# Reading a nanobody interface with a bacterial dehydratase

An aspartate ends the target chain, offering a binder both an acidic side chain and backbone atoms for hydrogen bonding. The target is a putative bacterial pterin-4-alpha-carbinolamine dehydratase, and the binder is a 124-residue nanobody.

Target sequence: MSKLLSAEEISQRVSQLSDWKLEGNKLQCVKIFKNFVEAISFVNQLVDPAEASQHHPDIEISYNKVIINLTTHDVGSLTEKDFSMAKQISALD

Starting nanobody: EVQLVESGGGVVQPGRSLRLSCAASGFTISNNRMHWVRQAPGKGLEWIGYIKGDGNTKYNPSLKSLVTISRDDSTNTLYLQMNSLRAEDTAIYYCAKYLSGVGSSTDPEYFEYWGKGTLVTVSS

The predicted pose of the binder on its target:
Amino acid sequence: MSKLLSAEEISQRVSQLSDWKLEGNKLQCVKIFKNFVEAISFVNQLVDPAEASQHHPDIEISYNKVIINLTTHDVGSLTEKDFSMAKQISALD
Amino acid sequence: EVQLVESGGGVVQPGRSLRLSCAASGFTISNNRMHWVRQAPGKGLEWIGYIKGDGNTKYNPSLKSLVTISRDDSTNTLYLQMNSLRAEDTAIYYCAKYLSGVGSSTDPEYFEYWGKGTLVTVSS
């Protein structure tokens, strides 16, 4: 069971992750790559951390643009899993 | 108020090294992905590289062997070390911060804040 975070904890944690912004009840990161090959290569790097933590982002790919959304679906809000995944994703590039 | 102020530019001979500084105020550079870009006379903007909040760096492949980005969190200052300078490295050099929620890009459209730039001229 994922720990619920207060609105103030969420706000503070998001302010420490400039790659990410709060978009409704999700963490969102936009990444723009040189081309489609680099975008797909990056998305492939998400597989291992997502599988290892059993916490999977929602991913939208539009040519060289990748939009990544994180939320804890069964809670309908953000948990420590979302912030941990956000840090791991920011570390990949 | 967010400000970025570059310094350390000037005239330098080919083959020499130069370190540029970017003093940041109004935000904490270690919480942000910070970038260096440059613009040669008559050319478009060229992305040099960035340093992430965790200290890891990424560089434009064409410049990777020539540049190093670092920062001093205690003085909130970003650095660009350039080695073996060539005439084609003559440019205005800028530090920049991306818009929140943009995790990776080389597109200048996504920079939220820019410094005023510092001119580096490589001339014999």

Numbering runs sequentially along each chain, without an antibody scheme. That aspartate, D93, meets all three of the nanobody's binding loops, CDR1 to CDR3. Each mutant is built from and compared with the parent sequence, the best design so far. All structures, and all verdicts on binding, come from computation rather than measurement.

## The target's strand and acidic residues

Binder V102, in CDR3, only grazes target S18, D19 and V30. Which better describes the V102A mutant: a stronger binder than the parent sequence, or a weaker one?

Prediction: A weaker one. The model finds no reliable binding arrangement. Such faint contacts hardly explain this, though the branched valine may help shape the loop.

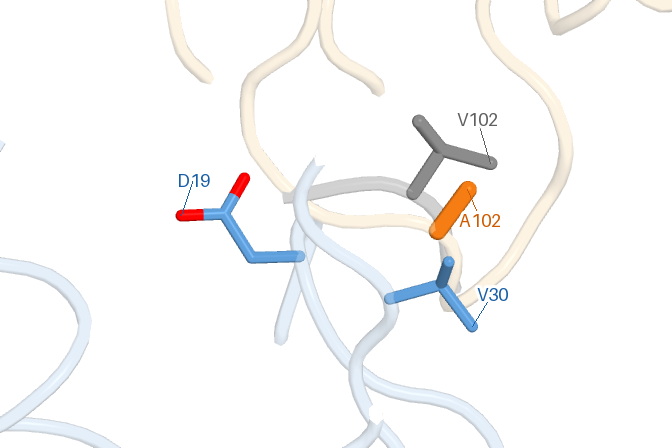
V102A is shown near target D19 and V30, with the old side chain gray, the new one orange and target residues blue. The close-ups each come from a single predicted structure, whose polar contacts are dashed; the text goes by what most predictions agree on, which may be fewer bonds.

Binder R33, in CDR1, forms salt bridges with target D19 and D93, close to the positive K31. Suppose R33Y is introduced. What happens to binding?

Prediction: It probably weakens. The mutant cannot be placed with confidence, plausibly because neutral tyrosine cannot replace the charge pairing.

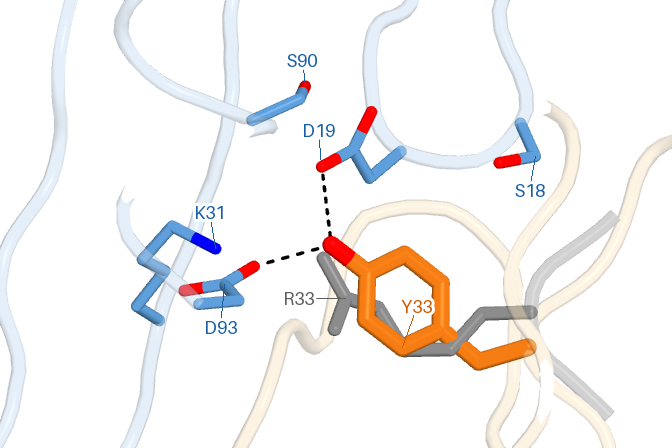
R33Y is shown with target S18, D19, K31, S90 and D93.

## CDR2 and the target's last helix

Consider G53F, at a CDR2 position with no steady target contact. Does it raise, lower or preserve binding?

Prediction: Raises it. F53 rests against target S90 and A91, probably burying helix surface that glycine leaves open. Binder N31 gains a backbone hydrogen bond to target S18, and binder S104 now touches target F33, while binder K52 loses its bond to target S90. G53F is carried forward.

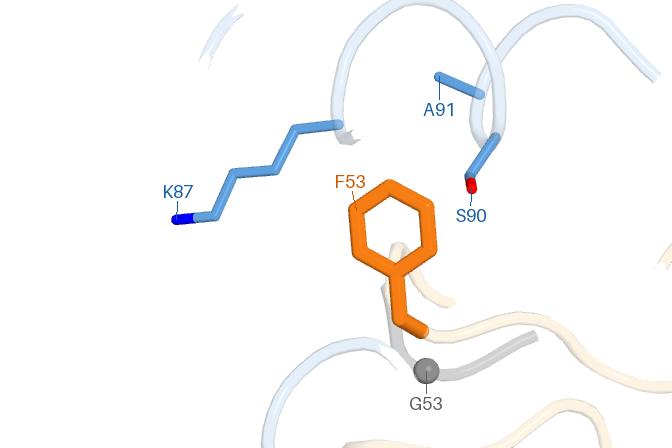
G53F is shown with target K87, S90 and A91.

## Along CDR3

Binder G103 makes a backbone hydrogen bond with V30 in the target's strand. Is the G103H mutant a stronger or weaker binder than the parent sequence?

Prediction: A far weaker one. No convincing complex emerges. Glycine may permit a close approach or a backbone shape that a bulky ring disturbs.

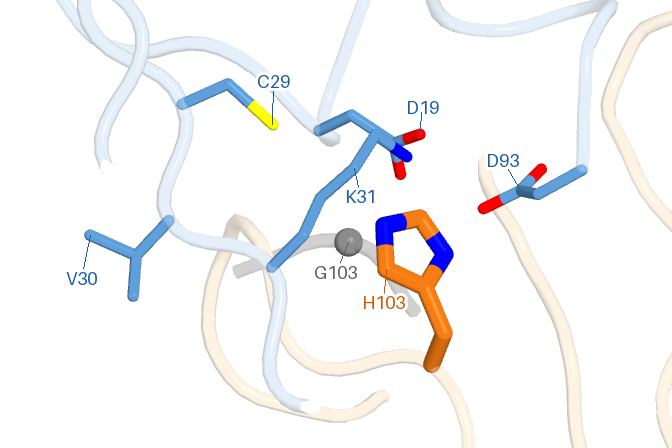
G103H is overlaid on the parent's pose beside target D19, C29, V30, K31 and D93.

Binder S104 lies against target K31 and F33 and pairs its backbone with I32. Suppose we introduce S104P. How does binding respond?

Prediction: It likely weakens. P104 keeps only the contact with target K31. Proline lacks an amide hydrogen and restricts the backbone, either of which could spoil strand pairing.

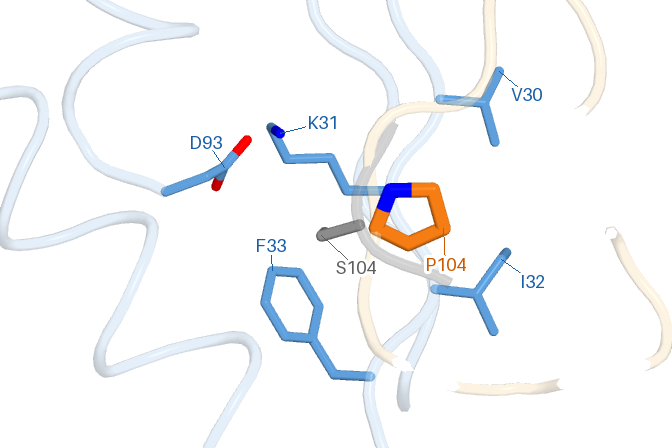
S104P is shown with target V30 through F33 and D93.

Consider S104D, replacing that same strand-pairing serine. Does it raise, lower or preserve binding?

Prediction: Lowers it greatly. The model settles on no dependable placement. Repulsion between the new carboxylate and target D93 is a possible cause.

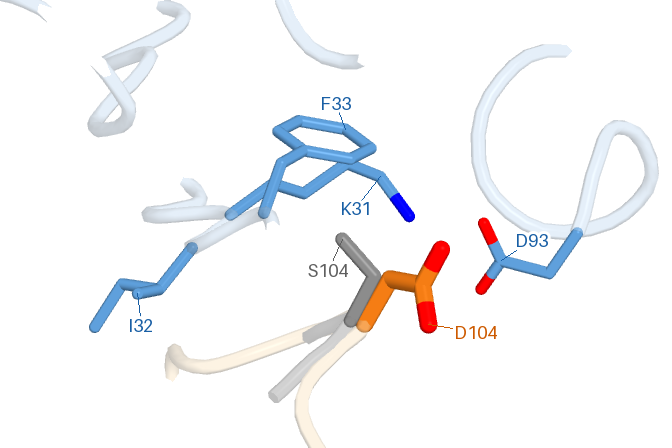
S104D is shown with target K31, I32, F33 and D93.

Binder L99 just brushes target S18. Does L99A make a stronger binder than the parent sequence, or a weaker one?

Prediction: A stronger one. A99 makes the same faint contact. Binder R33 gains a hydrogen bond to the backbone of target D93, while binder S104 loses its packing against target K31 and F33. The benefit seems indirect, perhaps from the loops settling differently. L99A is kept.

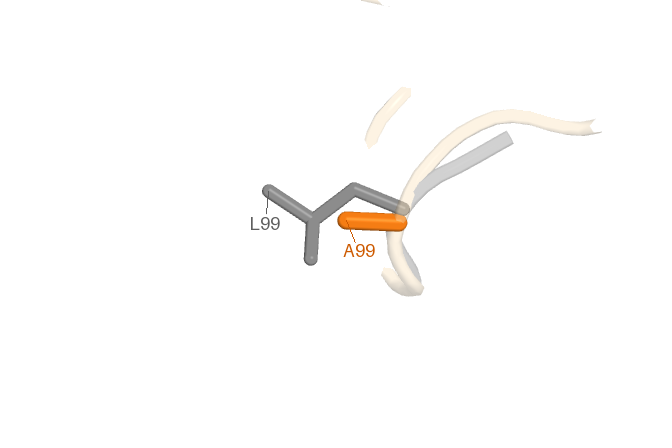
L99A is shown with no target residue close enough to draw.

Binder E109 has no lasting contact with the target. Suppose E109N is introduced. What happens to binding?

Prediction: Probably little change at all. N109 makes no steady contact either, suggesting that this charge matters little. The parent sequence keeps E109.

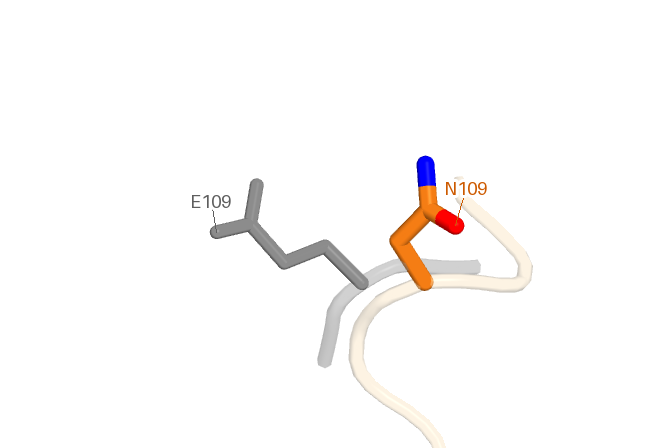
E109N is shown with no target residue in drawing range.

Consider Y98A, at another binder position without a steady target partner. Does it raise, lower or preserve binding?

Prediction: Raises it. A98 also lacks a partner, but binder K52 now lies against target A91. Removing the ring may let the loops adjust, though the contacts leave the cause unclear. Y98A joins G53F and L99A in the parent sequence.

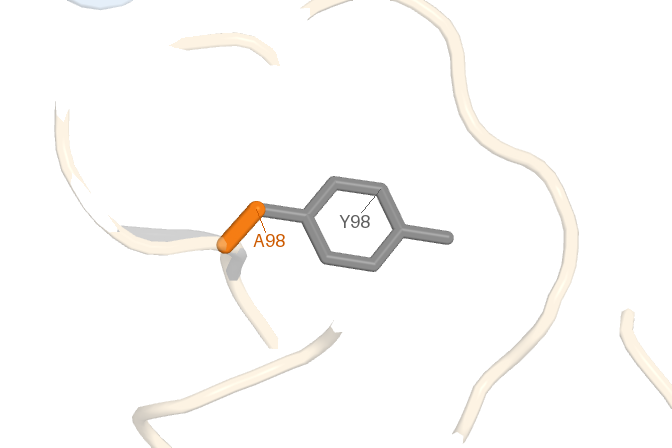
Y98A is shown without target residues, none being near enough.

## Around the target's terminal aspartate and helix

Binder R33 now bonds to the backbone of target D93 besides forming salt bridges with D19 and D93. Which describes R33N: stronger binding than the parent sequence, or weaker?

Prediction: Much weaker. N33 manages only a hydrogen bond to target D19, and binder N31 and N32 lose their bonds to target S18. Binder K52 takes over the salt bridges, apparently without compensating. Together with R33Y, this suggests a need for arginine's charge and reach.

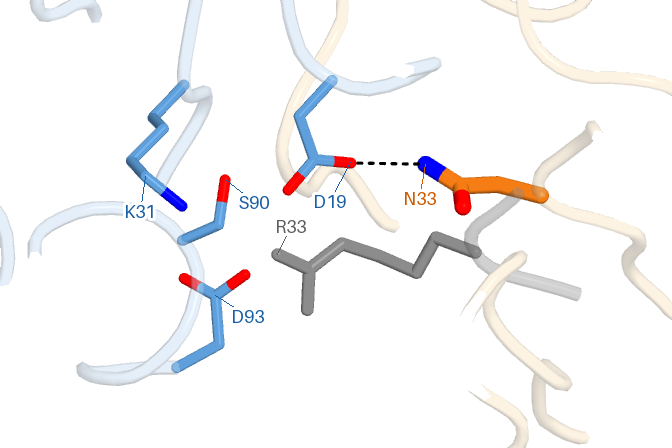
R33N is shown with target D19, K31, S90 and D93.

Binder K52, in CDR2, hydrogen-bonds to the backbone of target S90 and A91 and leans on A91 and D93. Suppose we make K52G. What becomes of binding?

Prediction: It probably weakens sharply. G52 holds no steady contact, and binder R33 and Y50 lose their bonds to the backbone of target D93. Lysine likely anchors this region by reaching the carbonyls at the helix end.

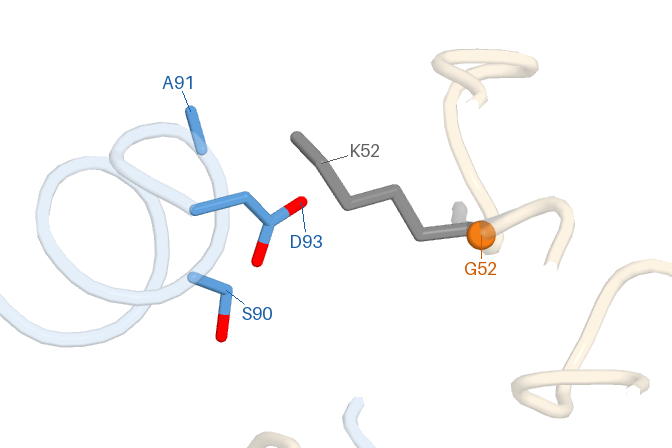
K52G is shown with target S90, A91 and D93.

Binder Y50, also in CDR2, rests against target D93 and bonds to its backbone. Consider Y50R. Does it raise, lower or preserve binding?

Prediction: Lowers it. R50 keeps the hydrogen bond but loses the packing, and binder N31 loses its contacts with target Q16 and S18. Even beside an acid, the ring's fit appears more useful than extra positive charge.

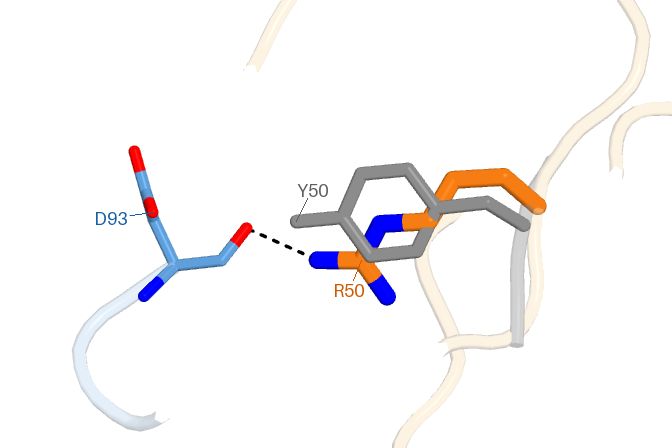
Y50R is shown with target D93.

Binder F53 now covers target K87, S90 and A91. Is the F53R mutant a stronger or weaker binder than the parent sequence?

Prediction: A much weaker one. R53 instead touches target Q16 and bonds to its backbone, while binder N31 and N32 lose their bonds to target S18. Arginine may suit this helix patch poorly because target K87 is also positive.

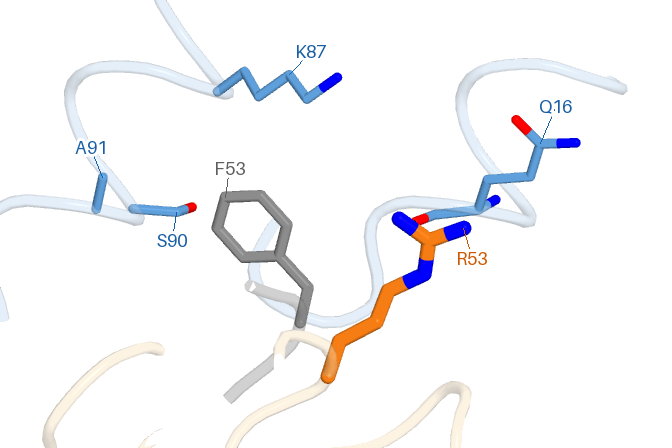
F53R is shown with target Q16, K87, S90 and A91.

Suppose F53G returns that helix-facing residue to glycine. What happens to binding?

Prediction: It likely falls steeply. G53 has no stable contact, and binder R33, Y50 and K52 each lose an interaction with target A91 or D93. The phenyl ring seems both to cover the helix and to steady its neighbours.

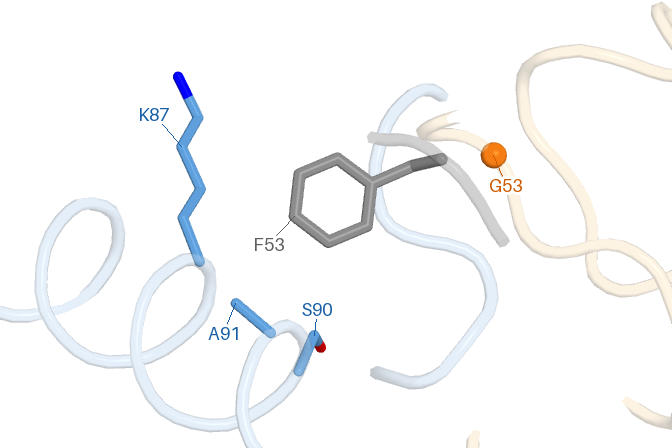
F53G is shown with target K87, S90 and A91.

## CDR3 at the strand edge

Binder S105 sits against target I32. Consider S105E. Does it raise, lower or preserve binding?

Prediction: Lowers it. E105 only skims target I32 and F33, and binder K52 loses its bond to target S90. A long, charged side chain is probably a poor match for these nonpolar residues.

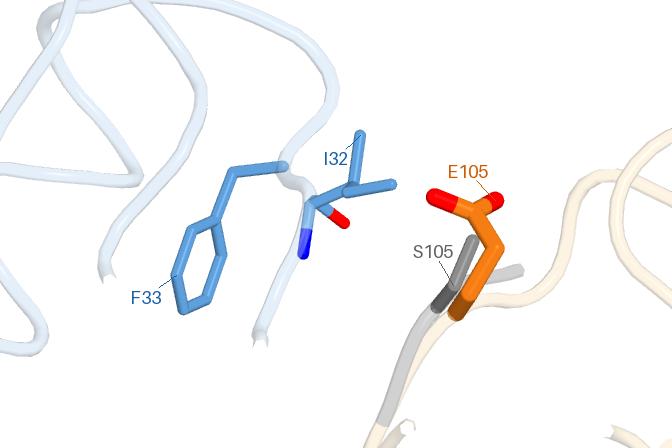
S105E is shown with target I32 and F33.

Binder G103 still pairs with the backbone of target V30. Which better describes the G103Y mutant: stronger than the parent sequence, or weaker?

Prediction: Far weaker. Y103 keeps that pairing, adds hydrogen bonds to target I32 and D93, and touches K31 and D93. However, binder Y50 loses its packing against target D93, binder S104 its bond to D93, and binder S105 its packing against target I32. As with histidine, bulk here seems to disturb the surrounding fit.

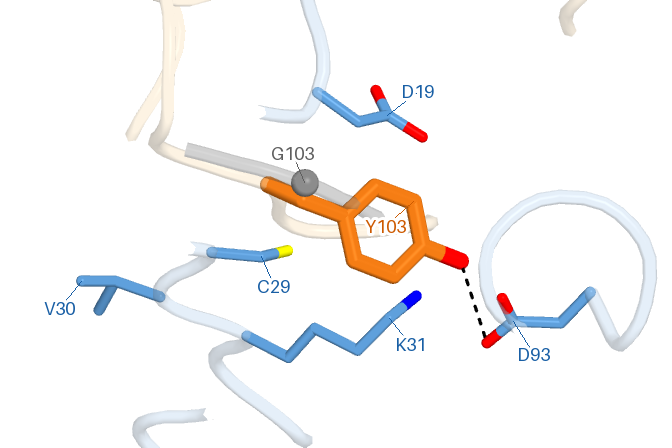
G103Y is shown with target D19, C29, V30, K31 and D93.

## The whole interface

The best design carries G53F, Y98A and L99A. It is predicted to bind far better than the starting nanobody, with a confidently modelled interface.

Final sequence: EVQLVESGGGVVQPGRSLRLSCAASGFTISNNRMHWVRQAPGKGLEWIGYIKFDGNTKYNPSLKSLVTISRDDSTNTLYLQMNSLRAEDTAIYYCAKAASGVGSSTDPEYFEYWGKGTLVTVSS

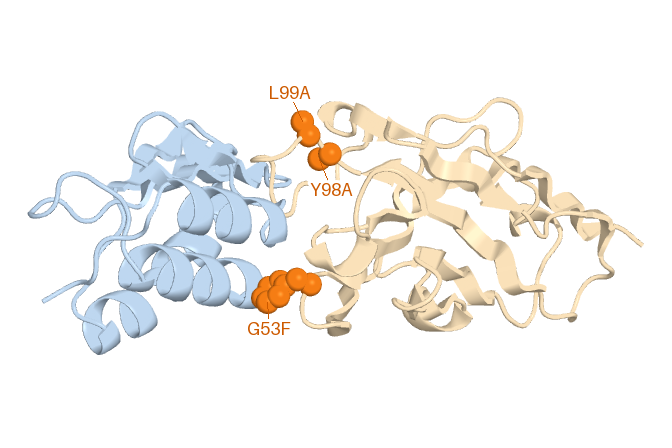
The final complex is shown with the target pale blue, the binder pale orange and the mutated side chains as orange spheres.

The predictions favor a binder that surrounds target D93 and covers the adjoining helix. That means arginine at binder position 33 to bridge target D19 and D93, tyrosine at 50 to lie against D93, lysine at 52 to reach the helix backbone, and phenylalanine at 53 to cover its surface. In CDR3, they favor G101 and G103 for backbone pairing with the target, valine between them, small serines at 104 and 105, and alanines at 98 and 99, which appear to help indirectly.

They disfavor rings at binder position 103, proline at 104, acids at 104 or 105, and arginine in place of the aromatics at 50 and 53. Trimming the side chains at 33, 52, 53 or 102 is also expected to weaken binding.